Design review of a minibinder against a MaoC-like domain-containing protein

Target, a MaoC-like domain-containing protein: MAQLLRHVRCMATRVTRLRVGDSAEMRKRFTMEEVKAFAELSGDDNPLHTDQDYAANTRFGKCIVHGVLMNGLISAIMGAKLPGEGTIYLSQEIAFRGPLYVGDEAVARVEVLDIRKDKPVVTFATQCFNSSGDLLMDGKGKVMIPKDTHANSIEQADN

Starting binder: MEKMKLTAKFYNSDGEKIGELKLEYDDTPEGDAAALVMVNEKASQLTENDNYVARIKMEFEPIEQ

In silico complex, binder last:
Amino acid sequence: MAQLLRHVRCMATRVTRLRVGDSAEMRKRFTMEEVKAFAELSGDDNPLHTDQDYAANTRFGKCIVHGVLMNGLISAIMGAKLPGEGTIYLSQEIAFRGPLYVGDEAVARVEVLDIRKDKPVVTFATQCFNSSGDLLMDGKGKVMIPKDTHANSIEQADN
Amino acid sequence: MEKMKLTAKFYNSDGEKIGELKLEYDDTPEGDAAALVMVNEKASQLTENDNYVARIKMEFEPIEQ
């Protein structure tokens, strides 16, 4: 839980150069124990997430993972893989497209869309899919990256 | 200790803004966790039957010392 919420500049590895089109992904299966722990932590005890009988009578039919918890995988990729250590989130837009059922595997993916030349600011496409390949969440994230990573990233990209 | 400001805007499936949350929090893992909890609580508070949160836009900025 806490590692998904950690500030990205405190994470383990750092990419030295970024290119438009670079991508990374992370897979995670959220267990009922994890969903219940987040419900307790967040105070969101809506039975849709934790009560099978209740969820069975909704349009979802089964318990679903909190959308904000699912978005935590995007933050984890940013901090651990791409761009990695030293990354600071500036903004994020999230659209929820479908449910992630408890026990199903999520595949979160980020891709570099744009690297500003005048500032160390990078825009990422962000997506999350279920095990069947259905799109559950998409959006964009803007981050600030270390200045040396940025300098390497804008060096002669169009030669 | 560095501080962060979060502004979160919440939208329903029709694209209408249905809520907003502004927070100041410590730029630490504990502060990040608390901010996420508050965003989730606000999204839950805003959800009513057919008018639930479909989109969230978040802006993060450091607070000058």

All structures and outcomes here are computed, so every statement about binding rests on a prediction rather than a measurement.

Trial 1 makes L36P+N40R in the binder's helix, and computed binding goes down. In the starting design, L36 rests against target V68, while N40 hydrogen-bonds to target S42 and D44. The variant has no reliable pose. Proline may disrupt the helix and arginine may crowd its site, but the two effects cannot be separated.

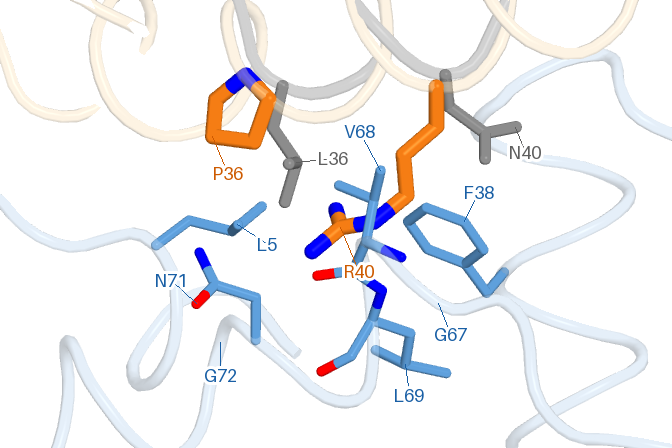
L36P+N40R laid onto the earlier pose near target F38, V68 and L69, with old side chains gray, new ones orange and target residues blue. The close-ups each come from a single predicted structure, whose polar contacts are dashed; the discussion ignores those that don't recur across predictions.

With Y52F+R55L in trial 2, predicted affinity decreases. Binder Y52, in a loop, hydrogen-bonds to target R59, and R55, on the third strand, lies against target A95. Phenylalanine lacks tyrosine's hydroxyl, a possible cause, though the variant's placement is too uncertain to tell.

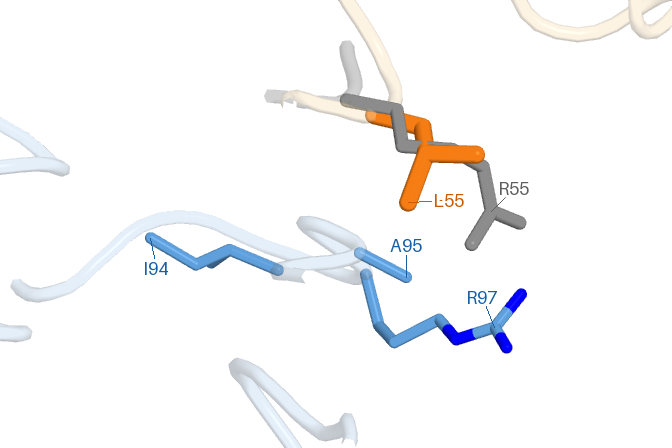
R55L beside target I94, A95 and R97.

Trial 3 tries N40K+E41S, and computed binding goes down. Both helix residues originally touch target S42, and the variant cannot be placed with confidence. Lysine might be expected to suit nearby target D44, but it gives up the asparagine amide that hydrogen-bonds there.

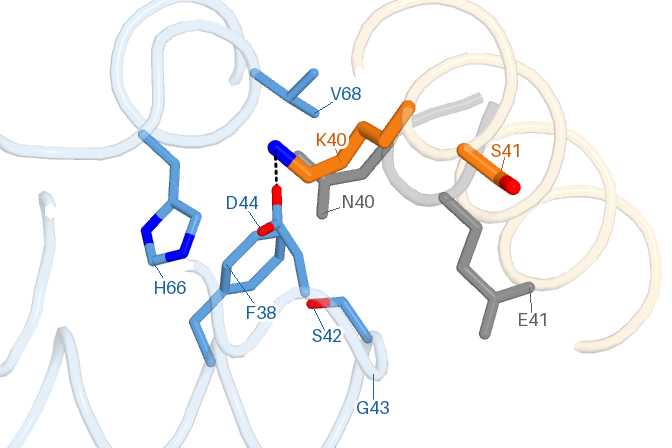
N40K+E41S near target F38, S42, D44 and H66.

Predicted affinity decreases with P29W+E59L in trial 4. Binder P29, in the helix, only grazes target R6, and E59, on the third strand, only grazes target L90 and S91. No dependable pose emerges, and such faint contacts do not explain the loss.

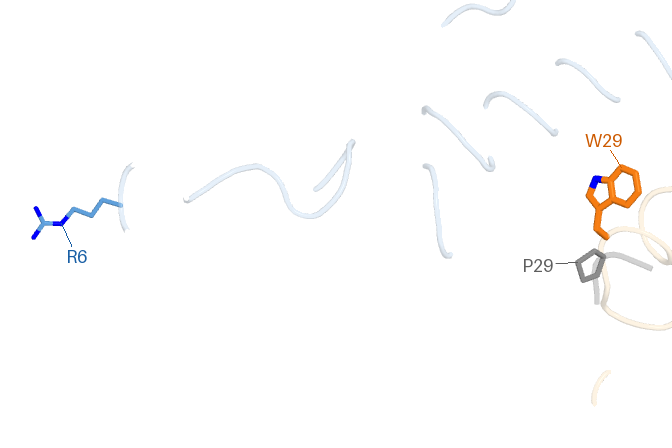
P29W beside target R6.

Trial 5 makes E41S alone, and computed binding goes up. Where glutamate merely leans on target S42, the short serine hydrogen-bonds to its backbone, a plausible source of the gain. Binder V39 also meets target V68, while N40 loses some packing against target D44. This result points to N40K as the liability in trial 3. E41S enters the baseline.

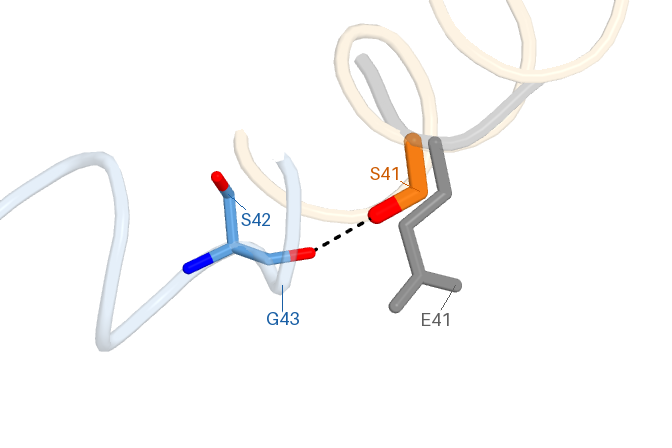
E41S beside target S42 and G43.

In trial 6, D27N+N40E increases predicted affinity. Binder position 27, in a loop, loses its hydrogen bond to target H7. E40 exchanges asparagine's hydrogen bonds to target S42 and D44 for one to the backbone of target V68, and fits against target F38, S42, D44, H66 and V68. That fit may outweigh the like charge of target D44, although neither mutation is tested alone. Both are carried forward.

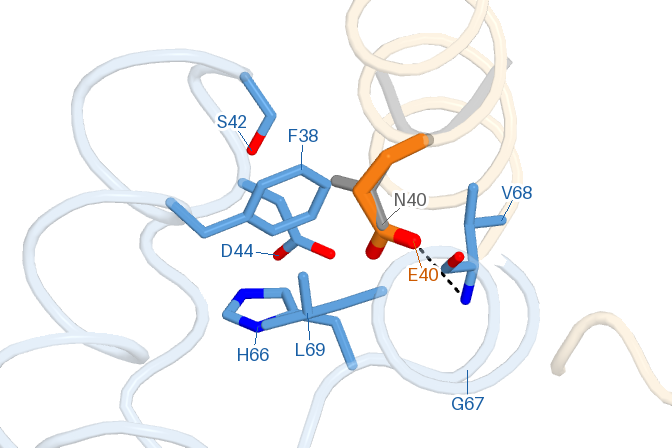
N40E among target F38, S42, D44, H66 and V68.

E30I, in trial 7, leaves computed binding about the same. Neither side chain at this helix position holds a lasting contact with the target, so the added hydrophobic surface apparently has no partner. The baseline stands.

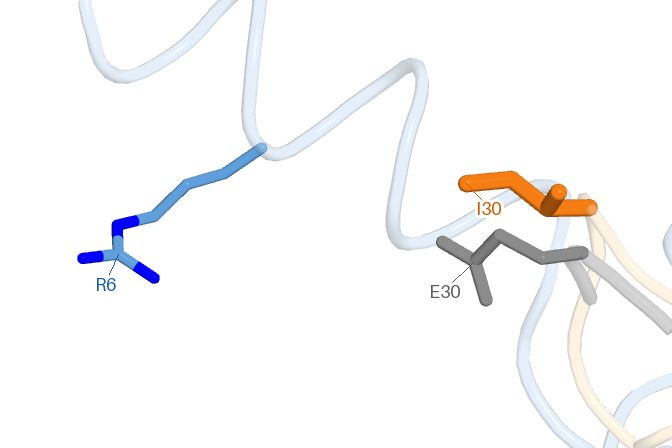
E30I near target R6.

Trial 8 combines E30D+R55L, with little change in predicted affinity. Binder D30 brushes target A2, L55 lies against target A95 as arginine does, and binder A33 and V37 pick up target M1. Leucine seems tolerated at 55, which casts suspicion on Y52F in trial 2, though the baseline has since changed. Neither mutation is kept.

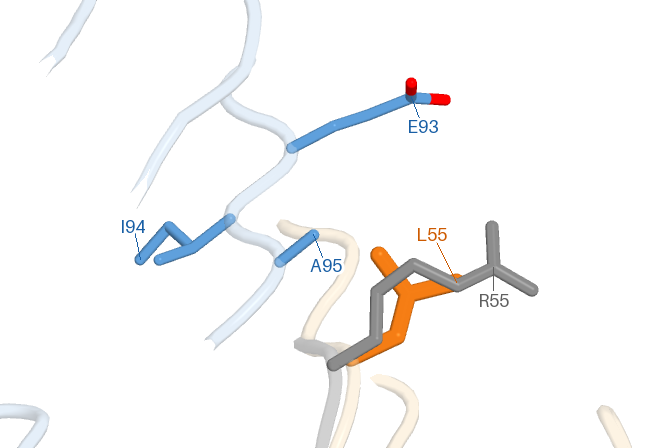
R55L beside target E93, I94 and A95.

Computed binding goes up in trial 9 with A33F+A54K. In the helix, binder A33 makes no stable contact, whereas the phenylalanine reaches target M1, A2, F38 and L41, plausibly covering exposed hydrophobic surface. On the third strand, K54 keeps the backbone pairing with target F96 and adds a hydrogen bond to that backbone, despite the like charge of target R97. Binder L36 also gains target L69 and G72, while M58 loses target I94. Either mutation could be responsible, and both join the baseline.

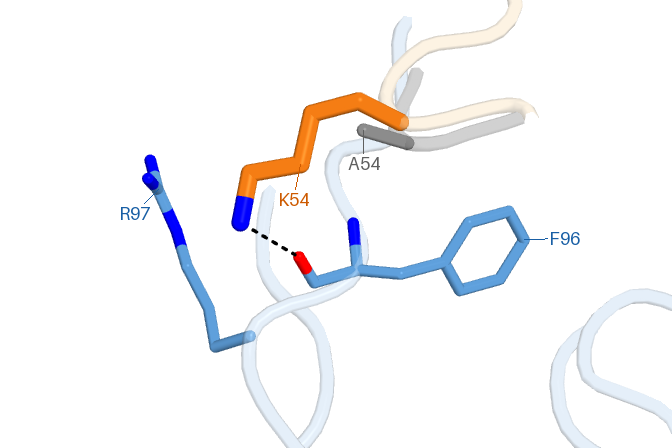
A54K beside target F96 and R97.

Trial 10 introduces M1P+S44A, and predicted affinity increases. The binder's new N-terminal proline just touches target I88. A44 stays against target D44 without serine's hydrogen bond, and binder D32 loses a salt bridge to target R9. These contacts do not explain the gain, though alanine generally favors a helix more than serine does. The pair is carried forward.

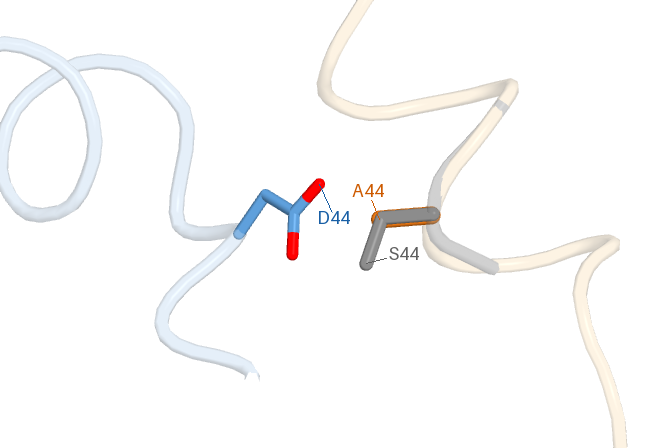
S44A beside target D44.

With M4K+I56Y in trial 11, computed binding goes down sharply. Binder M4, on the first strand, lightly contacts target I88 and Y89. I56, on the third, pairs with the backbone of target I94 and nestles against target I94 and F96. The variant has no trustworthy pose, but tyrosine may be too large for that site, and lysine at 4 could disturb the binder's own fold.

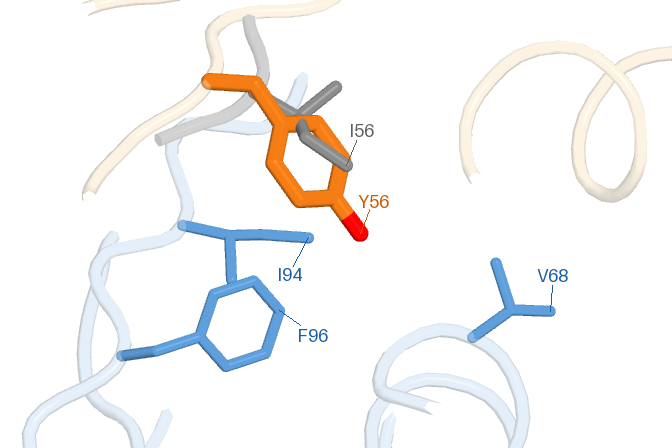
I56Y near target V68, I94 and F96.

Predicted affinity decreases in trial 12, which makes F33M+I56L. Binder F33 by now spans target A2, L4, L5, F38 and L41, while methionine reaches only target M1, L4 and L5. L56 keeps the strand pairing but loses target F96. Both replacements are hydrophobic, which suggests that shape matters at one or both sites.

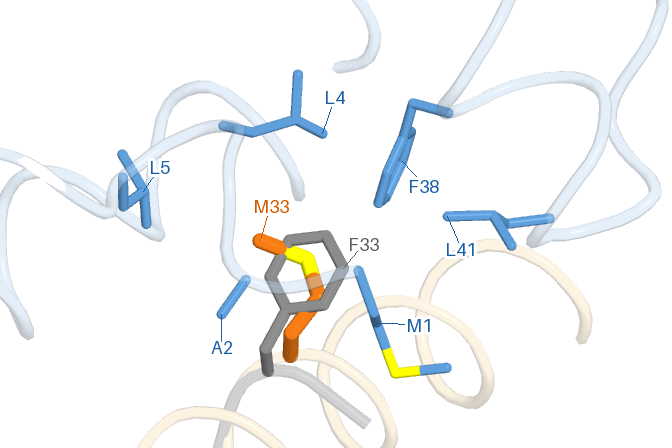
F33M among target M1, A2, L4, L5, F38 and L41.

Trial 13, L36E+R55E, brings a large decrease in predicted affinity. Binder E36 hydrogen-bonds to target S75 but abandons leucine's contacts with target V68, L69 and G72, while E55 still lies against target A95. Binder F33 also loses target A2, and M58 replaces I56 in packing against target I94. Putting a charge into leucine's nonpolar site is the likelier cause.

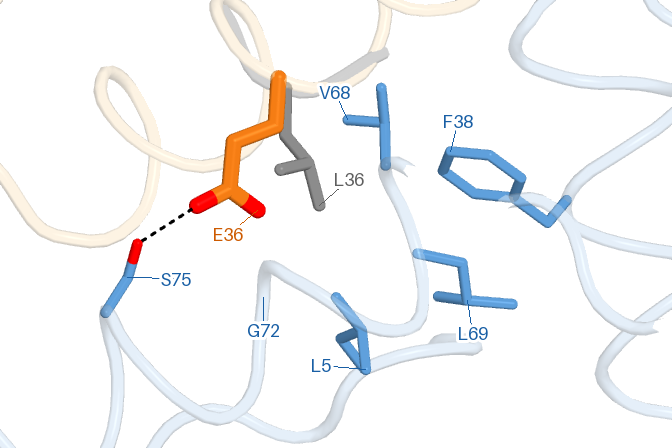
L36E near target V68, L69, G72 and S75.

For K54Q+I56K in trial 14, computed binding goes down steeply. Both binder positions pair with the target's strand in the baseline, and no credible pose remains. Lysine at 56 would bring a charge against hydrophobic target I94 and F96, although losing K54 may also contribute.

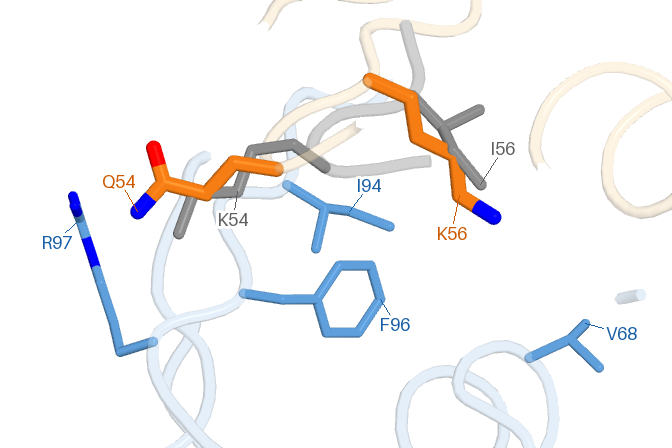
K54Q+I56K near target I94, F96 and R97.

Trial 15 tests L36M+F60I, and predicted affinity decreases. Binder M36 retains only target V68. On the third strand, I60 keeps its backbone pairing with target L90 and its contact with target Y89, but loses target S91. Binder P29 also leaves target R9. Both new side chains cover less of the target, so either may be costly.

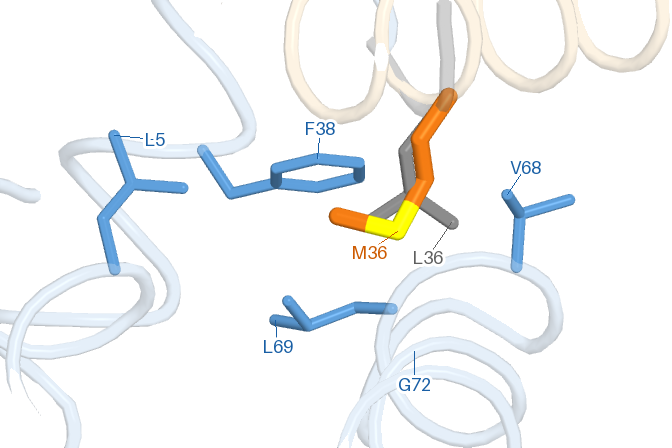
L36M near target V68, L69 and G72.

L36I alone, in trial 16, makes computed binding go down. Isoleucine touches target F38 instead of target V68, L69 and G72. It has leucine's size but branches closer to the backbone, so the site appears to select for shape, consistent with the other replacements at binder position 36.

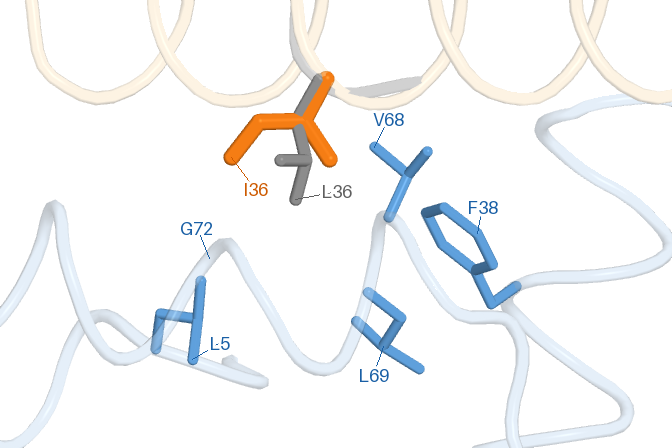
L36I near target F38, V68, L69 and G72.

In trial 17, F33D+E40P greatly decreases predicted affinity. The pair removes both the binder's ring against target F38 and L41 and its glutamate bonded to the backbone of target V68, and the pose becomes uncertain. A charge on a hydrophobic patch and a proline within the helix are each plausible causes.

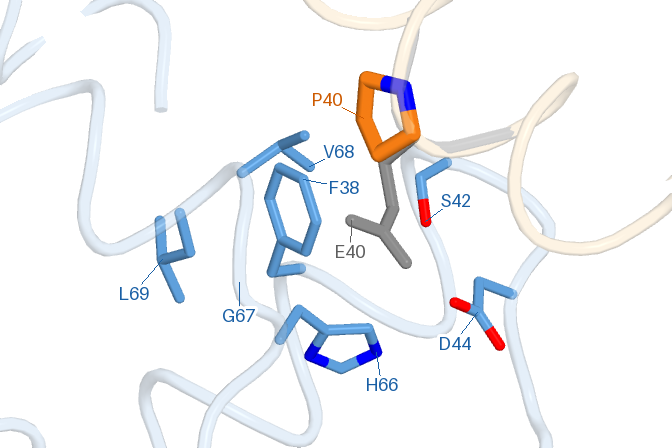
E40P near target F38, S42, D44, H66 and V68.

Computed binding goes down with E30P+R55K in trial 18. Binder P30 loses the contact that E30 now makes with target M1, while K55 stays against target A95. Binder M58 again replaces I56 in packing against target I94. Earlier changes at 30 are neutral, so proline's effect on the backbone is a possible, unproven cause.

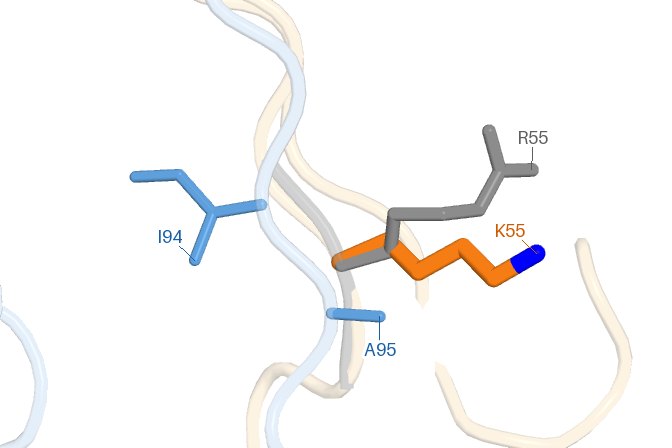
R55K beside target I94 and A95.

The best design is the baseline from trial 10, carrying M1P+D27N+A33F+N40E+E41S+S44A+A54K. Its predicted affinity is far above that of the start, and its interface is modelled with confidence.

Final binder: PEKMKLTAKFYNSDGEKIGELKLEYDNTPEGDFAALVMVESKAAQLTENDNYVKRIKMEFEPIEQ

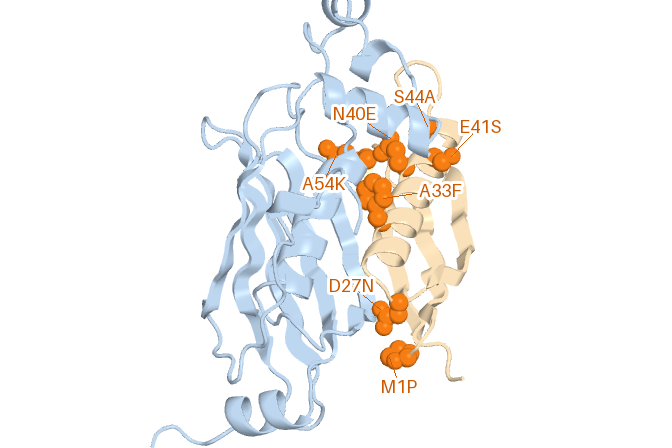
The final complex, with the target pale blue, the binder pale orange and side chains that differ from the start as orange spheres.

The predictions favor a binder that meets this target with a helix and a paired strand. On the helix, they favor an aromatic ring at 33 against target L4, L5, F38 and L41, and leucine at 36 against target V68, L69 and G72. They also favor glutamate at 40 and serine at 41, which bond to the backbones of target V68 and S42, with alanine at 44. Of these choices, only L36 and S41 are supported by single mutations.

On the strand, binder positions 54, 56, 58 and 60 pair with the backbones of target F96, I94, Q92 and L90. The favored side chains are lysine at 54, isoleucine at 56 and phenylalanine at 60, with the starting methionine untested at 58. Binder positions 30 and 55 appear more permissive. The predictions argue against new prolines in the helix, charges at 33, 36 or 56, basic residues at 40 and tyrosine at 56, though this evidence comes from paired mutations. Even conservative hydrophobic swaps can lower computed binding, and charge matching alone is a poor guide, since the favored E40 and K54 both sit near like charges on the target.